Side-chain changes in a nanobody against an ArsR family regulator

The target was an ArsR family transcriptional regulator from the TACK group, possibly a single domain of it: MDLEDILSSSCRRKIIKYLAENGPTNIMQLILGIRGKYPQTNAELQILQKEDIILDQHTGRMRIIRLNKENPNTNLVLQALKLLNSGKNKNKLQK

The starting binder was this nanobody: QVQLQESGGGLVQAGGSLRLSCTVSGRIGILAIMGWFRQAAGKGREFVAAMLWAGDATYHTDSVKGRFTISKDSAKNTMYLQMNSLKPEDTAVYYCAHAARLYSFTAIEKYNNWGQGTQVTVSS

Computed backbone of the complex, before any changes:
């Protein structure tokens, strides 16, 4: 998947932005924070994990999601998202 | 639709410095990646460094990290490669390249506009 295609999904953009702003986050807190639903959010997390943008850690009963900051593509995606938000995407602000 | 012109190559002794320039004409793009590649005699073209043109994201290959720095001057539509602590193994033709779509920094096949190249020769 091209990095531009990663940013084409509203749900993936919300996940990335939330993790950038809040750091490592429990799955339920992430879903609440992006006002998402578990099935859709879980499917998008699997895509982001396959592309090495996030790390999905299960520790006991906790599931912690974090950005994979060791992947240079993660920073590239973060900055691309910042550029897209500042220039044209008022729909994200209005939901 | 962009055109690229490298300059600043030359002969330098080991330990020395050079700054390469890449002047861009045409429309770079808000999500464009600009990169530096090099090709030593008898070898394939390899990734050196790249940057997101409109942002701060950069990436350098391990062998040049700490010695080379990619940068830009947006007012001049010019990308730079500052090369310090040069070694004989840095001898190559250096190319600047442009990718209009957001891809991985190192994906050479996605860079679709290339300069003519500038020779850098580092003597021992």
């Amino acid at each position: 998947m091209d990095l531009e295609d990663i940013l084409s999904s509203s749900c993936r953009r919300k996940i990335i932005k939330y993790l950038a702003e809040n750091g490592p986050t429990n799955i339920m807190q992430l879903i609440l924070g992006i006002r998402g639903k578990y099935p859709q959010t879980n499917a998008e997390l699997q895509i982001l994990q396959k592309e090495d943008i996030i790390l999905d850690q299960h520790t006991g009963r906790m599931r912690i999601i974090r950005l994979n900051k060791e992947n240079p593509n993660t920073n590239l995606v973060l900055q691309a998202l910042k550029l897209l938000n500042s220039g044209k995407n008022k729909n994200k602000l209005q939901k | 639709q962009v055109q690229l012109q490298e300059s600043g190559g030359g002969l330098v002794q080991a330990g020395g410095s050079l700054r390469l320039s890449c002047t861009v004409s045409g429309r770079i793009g808000i999500l464009a990646i600009m990169g530096w590649f090099r090709q030593a005699a008898g070898k394939g073209r390899e990734f050196v460094a790249a940057m997101l043109w409109a942002g701060d994201a950069t990436y350098h290959t391990d062998s040049v990290k700490g010695r080379f720095t990619i940068s830009k001057d947006s007012a001049k539509n010019t990308m730079y490669l500052q090369m310090n602590s040069l070694k004989p193994e840095d001898t190559a033709v250096y190319y600047c390249a442009h990718a209009a779509r957001l891809y991985s920094f190192t994906a050479i096949e996605k860079y679709n506009n290339w300069g003519q190249g500038t020779q850098v020769t580092v003597s021992s």

Residues are numbered sequentially along each chain, without an antibody scheme. The site joined the target's acidic N-terminus, around Asp2 and Glu4, to a largely hydrophobic helical surface including Pro72, Leu76, Ala80 and Leu83. The binder's CDR1 and CDR2 lay against that surface, while CDR3 bridged both regions. All structures and changes in binding described here were predicted, not measured. Each mutant was built on the baseline, the best design up to that point, and compared with it.

The change p.Leu31Ile altered a CDR1 leucine that rested on the target's Ala80. What it produced was weaker predicted binding. Isoleucine touched the target's Glu4 and Leu84 instead, so branching closer to the backbone may have spoiled the fit over Ala80.

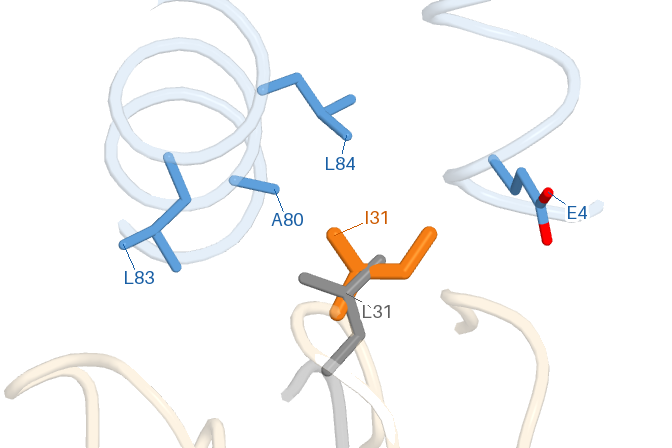
The p.Leu31Ile change near target Glu4, Ala80, Leu83 and Leu84, with the old side chain gray, the new one orange and target residues blue. Dashes in these pictures mark polar contacts in a single prediction; the discussion ignores those that don't recur across predictions.

In CDR3, p.Ser104Asn replaced a serine that only grazed the target's Leu3 and Asn73. Set against the baseline, this mutant's computed binding was inferior. Asparagine also brushed the target's Leu76 but formed no hydrogen bond to the target, perhaps leaving its amide partly buried without a partner.

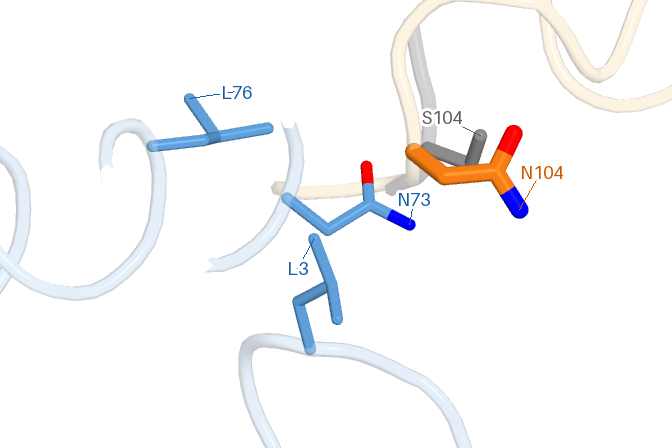
The p.Ser104Asn change beside target Leu3, Asn73 and Leu76.

Next, p.Leu102Met changed a CDR3 leucine that packed against the target's Leu3, Glu4, Leu76 and Ala80 and shared a backbone hydrogen bond with Glu4. With methionine present, the binder's hold was predicted to loosen. The packing partners remained, but the backbone bond moved to Leu3, suggesting that the flexible, unbranched chain seated the loop differently.

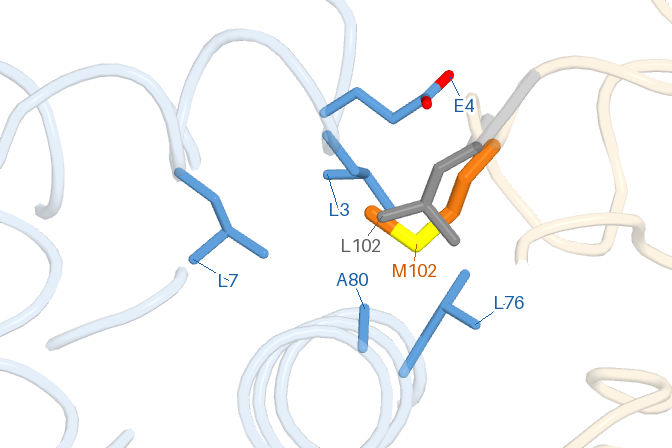
The p.Leu102Met change among target Leu3, Glu4, Leu76 and Ala80.

The CDR3 change p.Phe105Trp enlarged a ring that lay on the target's Pro72 and Leu76. It was expected to raise affinity, and the mutant became the baseline. Tryptophan kept those contacts, added packing on the target's Asn73, and hydrogen-bonded to the Pro72 backbone and, through its own backbone, to Asn73. The broader ring and its NH donor probably outweighed the loss of backbone bonds from binder Asp56 and Ala57 to target Gln79.

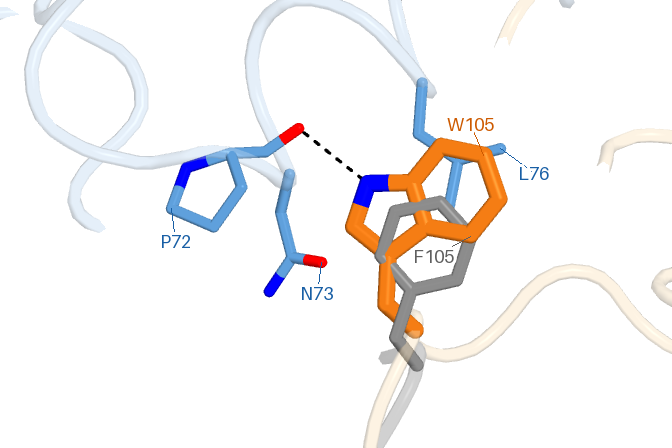
The p.Phe105Trp change beside target Pro72, Asn73 and Leu76.

With p.Ser104Arg, the CDR3 serine that now skimmed the target's Leu3, Asn73 and Leu76 was replaced again. This yielded a tighter binder in the model and was carried forward. Arginine packed on Leu3 and Asn73, hydrogen-bonded to the target's Met1 backbone and formed a salt bridge with its Glu51. Length and positive charge together apparently reached partners that serine and asparagine could not.

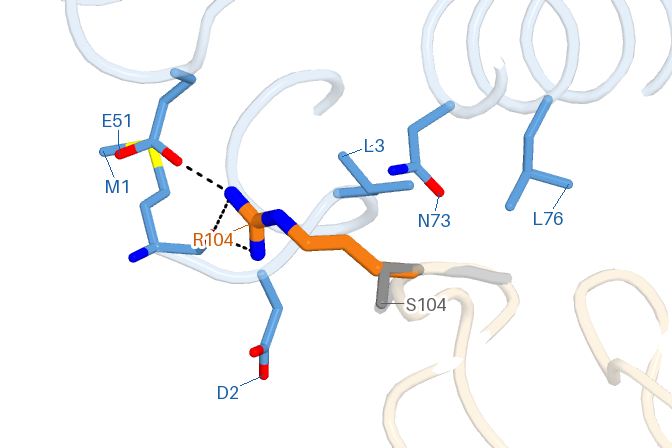
The p.Ser104Arg change near target Met1, Leu3, Glu51 and Asn73.

In CDR2, p.Ala54Tyr replaced an alanine that sat against the target's Leu83. When it was modeled, the complex was destabilized. Tyrosine still packed only on Leu83, so its extra bulk seemingly found nothing more to grip.

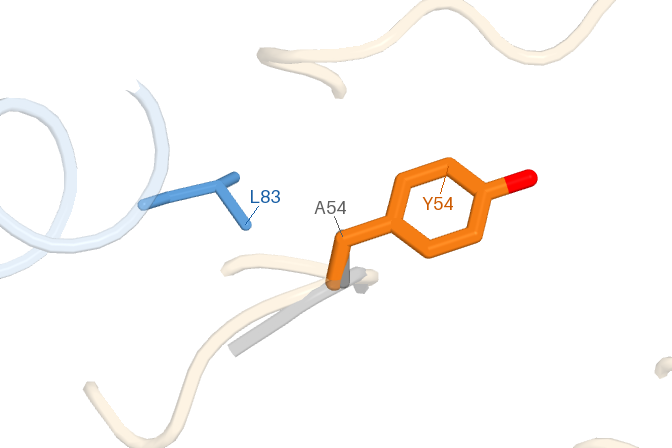
The p.Ala54Tyr change next to target Leu83.

The change p.Leu102Gln put an amide in place of the binder leucine lodged among the target's Leu3, Glu4, Leu76 and Ala80. The result was much weaker predicted binding. Glutamine made only glancing contact with Leu3 and Leu76, and the backbone bond to Glu4 disappeared. Binder Leu31 and Tyr103 gained some packing, but binder Arg104 lost its hold on target Met1 and Leu3. A polar group in this hydrophobic spot probably unsettled the whole loop.

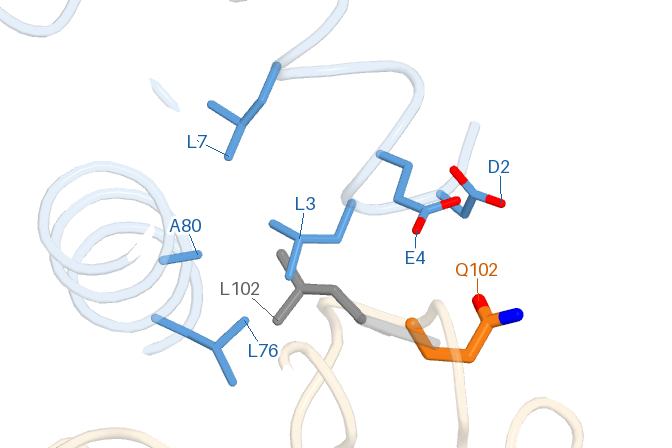
The p.Leu102Gln change among target Leu3, Glu4, Leu76 and Ala80.

The CDR2 mutant p.Ala57His replaced an alanine that leaned on the target's Gln79. Its computed binding was far inferior to the baseline's. Histidine touched both Gln79 and Asn75 of the target, and binder Lys110 gained a salt bridge with target Asp2. These contacts did not explain the decline, though the ring may have been too large for the space.

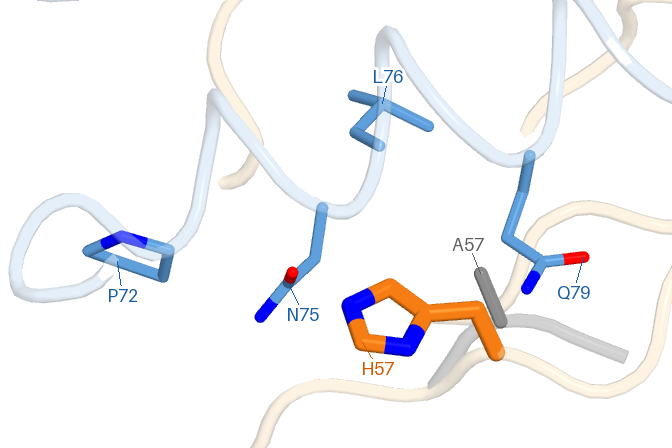
The p.Ala57His change near target Asn75 and Gln79.

The change p.Ala54Val modestly enlarged the binder alanine facing the target's Leu83. With valine there, the modeled grip loosened. Like tyrosine, valine gained no new partner. The contacts gave no clear cause, but both results suggested that a small side chain suited this position.

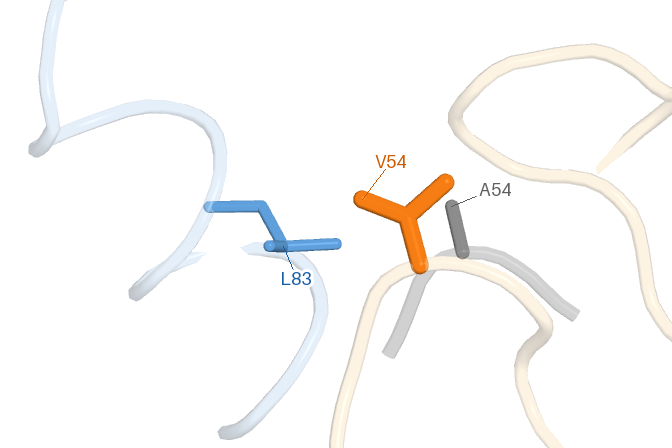
The p.Ala54Val change next to target Leu83.

In CDR1, p.Leu31Gly removed a side chain that by then packed on the target's Glu4, Ala80 and Leu84. This was expected to lower affinity sharply. Glycine kept none of that packing and only brushed the target's Leu93, probably leaving a hydrophobic patch uncovered and the loop more mobile.

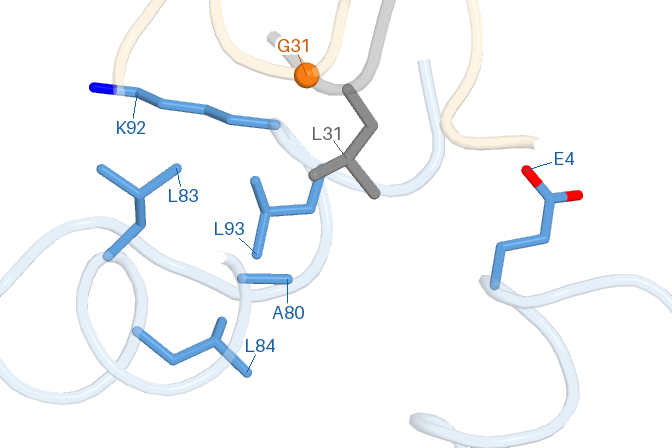
The p.Leu31Gly change with target Glu4, Ala80, Leu84 and Leu93.

The mutant p.Leu102Ile substituted an isomer for the binder leucine that contacted the target's Leu3, Glu4, Leu76 and Ala80. It yielded a looser binder in the prediction. Isoleucine lost both the Leu76 contact and the backbone bond to Glu4. Taken with methionine and glutamine, this implied that the position needed leucine's shape as well as its hydrophobicity.

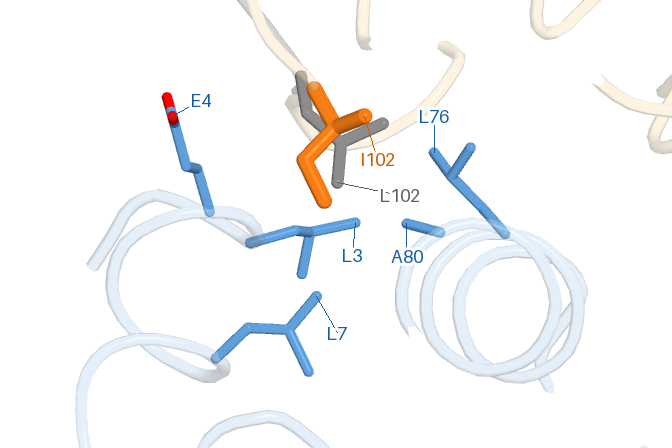
The p.Leu102Ile change among target Leu3, Glu4, Leu76 and Ala80.

The change p.Arg104Met replaced the binder arginine that bonded to the target's Met1 and Glu51 and lay along Leu3 and Asn73. In the model, the complex was strongly destabilized. Methionine preserved the packing but made neither polar bond, which pointed to arginine's charged tip as its main contribution.

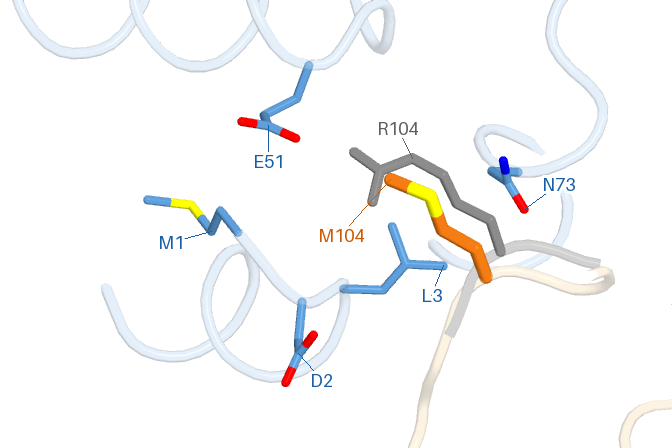
The p.Arg104Met change near target Met1, Leu3, Glu51 and Asn73.

Two CDR3 changes came together in p.Ala100Gly+p.Tyr103Ser. The alanine had no steady contact with the target, while the tyrosine packed on its Asp2. The pair produced tighter predicted binding and became the baseline. Glycine likewise made no steady contact, and serine only grazed the target's Asp2, Leu3 and Leu76. However, binder Leu102 gained another hydrogen bond to target Glu4, and binder Arg104 gained one to the target's Glu51 backbone. Smaller residues may have let the loop settle, although neither change could be credited alone.

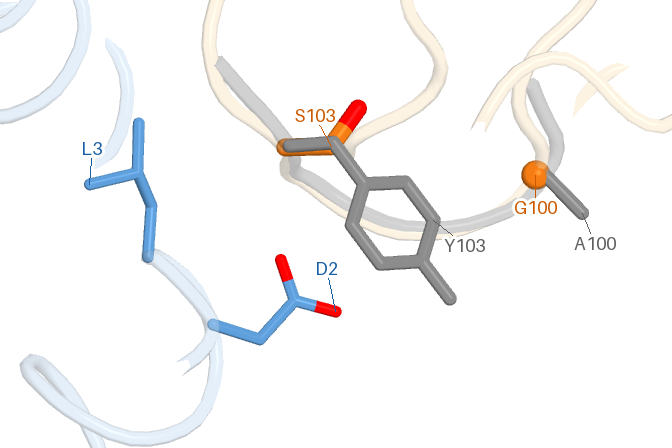
The p.Ala100Gly+p.Tyr103Ser changes with target Asp2 and Leu3.

The mutant p.Leu102Tyr+p.Trp105Val replaced both the CDR3 leucine on the target's Leu3, Glu4, Leu76 and Ala80 and the tryptophan on its Pro72, Asn73 and Leu76. Its predicted binding fell far below the baseline's. The model could not place the binder reliably, so no new contacts could be assigned. Crowding by tyrosine, a gap left by valine, or both might have been responsible.

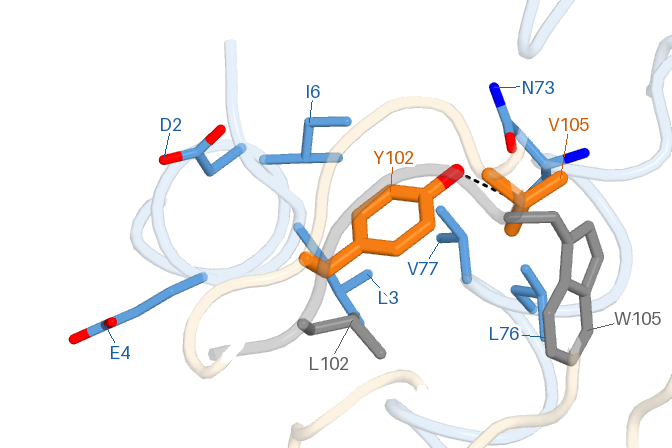
The p.Leu102Tyr+p.Trp105Val changes with target Leu3, Glu4, Asn73 and Leu76.

In CDR2, p.Leu52Phe replaced a leucine spanning the target's Leu76, Gln79 and Leu83. With phenylalanine present, the binder's predicted hold stayed about the same, and the baseline was kept. The ring traded Leu83 for the target's Ala80. Binder Asp56 and Ala57 regained hydrogen bonds to Gln79, while binder Ala54 lost contact with Leu83, so gains and losses apparently canceled.

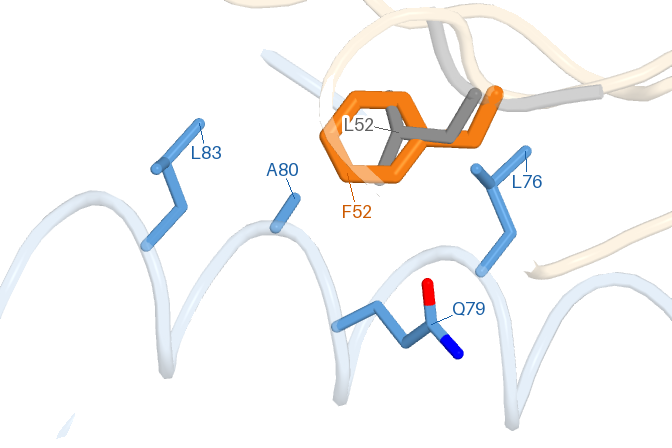
The p.Leu52Phe change beside target Leu76, Gln79, Ala80 and Leu83.

The pair p.Ile33Phe+p.Tyr59His changed a CDR1 isoleucine on the target's Leu76 and a CDR2 tyrosine on its Pro72. Together they were expected to lower affinity greatly. Each new residue kept its partner, but binder Leu31 and Arg101 lost their packing on target Glu4, and Arg101 lost a salt bridge to target Asp5. The binder may have shifted away from the acidic segment, though which change was responsible remained unknown.

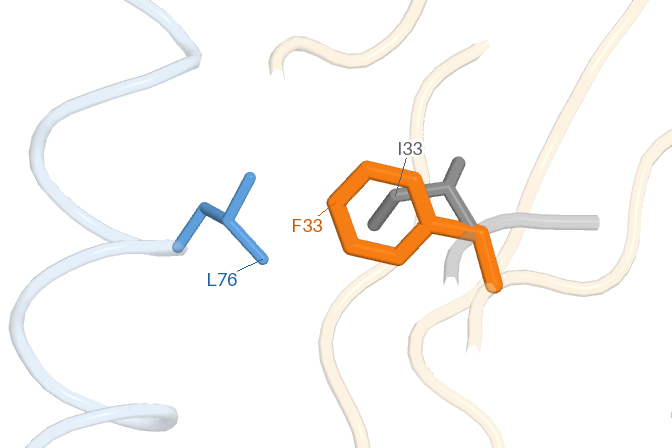
The p.Ile33Phe change next to target Leu76.

The best design overall carried p.Ala100Gly+p.Tyr103Ser+p.Ser104Arg+p.Phe105Trp, all in CDR3. Its interface was modeled with confidence, and its predicted binding was far better than that of the starting nanobody: QVQLQESGGGLVQAGGSLRLSCTVSGRIGILAIMGWFRQAAGKGREFVAAMLWAGDATYHTDSVKGRFTISKDSAKNTMYLQMNSLKPEDTAVYYCAHAGRLSRWTAIEKYNNWGQGTQVTVSS

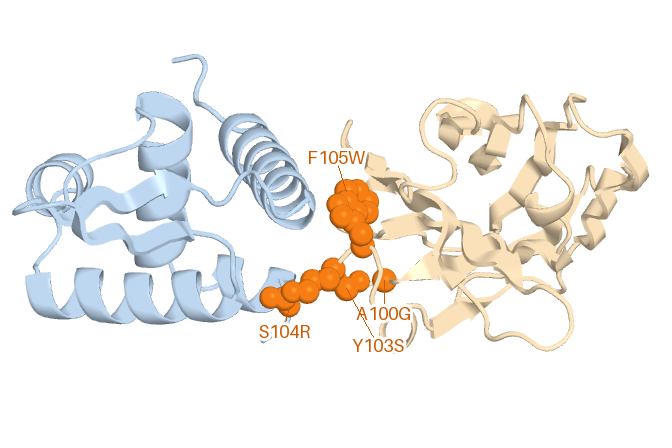
The final complex, with the target pale blue, the binder pale orange and the side chains that differ from the start as orange spheres.

Against this target, the predictions favored a hydrophobic core bordered by positive charge. Binder position 102 did best as leucine, fitted among the target's Leu3, Leu76 and Ala80 with its backbone bonded to Glu4. Leucine was also preferred at binder position 31, over target Ala80 and Leu84, and tryptophan at 105, where it could both pack and hydrogen-bond around target Pro72 and Asn73. Arginine at binder position 104 reached target Glu51 and the Met1 backbone, while binder Arg101, never varied, paired with target Asp2, Glu4 and Asp5. Small residues at binder positions 100 and 103 were favored as a pair, and position 52 accepted leucine or phenylalanine.

The predictions argued against enlarging the binder's alanines at 54 and 57, reshaping or removing its leucines at 31 and 102, making 102 polar, removing the charge at 104, or combining phenylalanine at 33 with histidine at 59. Added bulk was favored where it also brought new hydrogen bonds or a salt bridge with the target.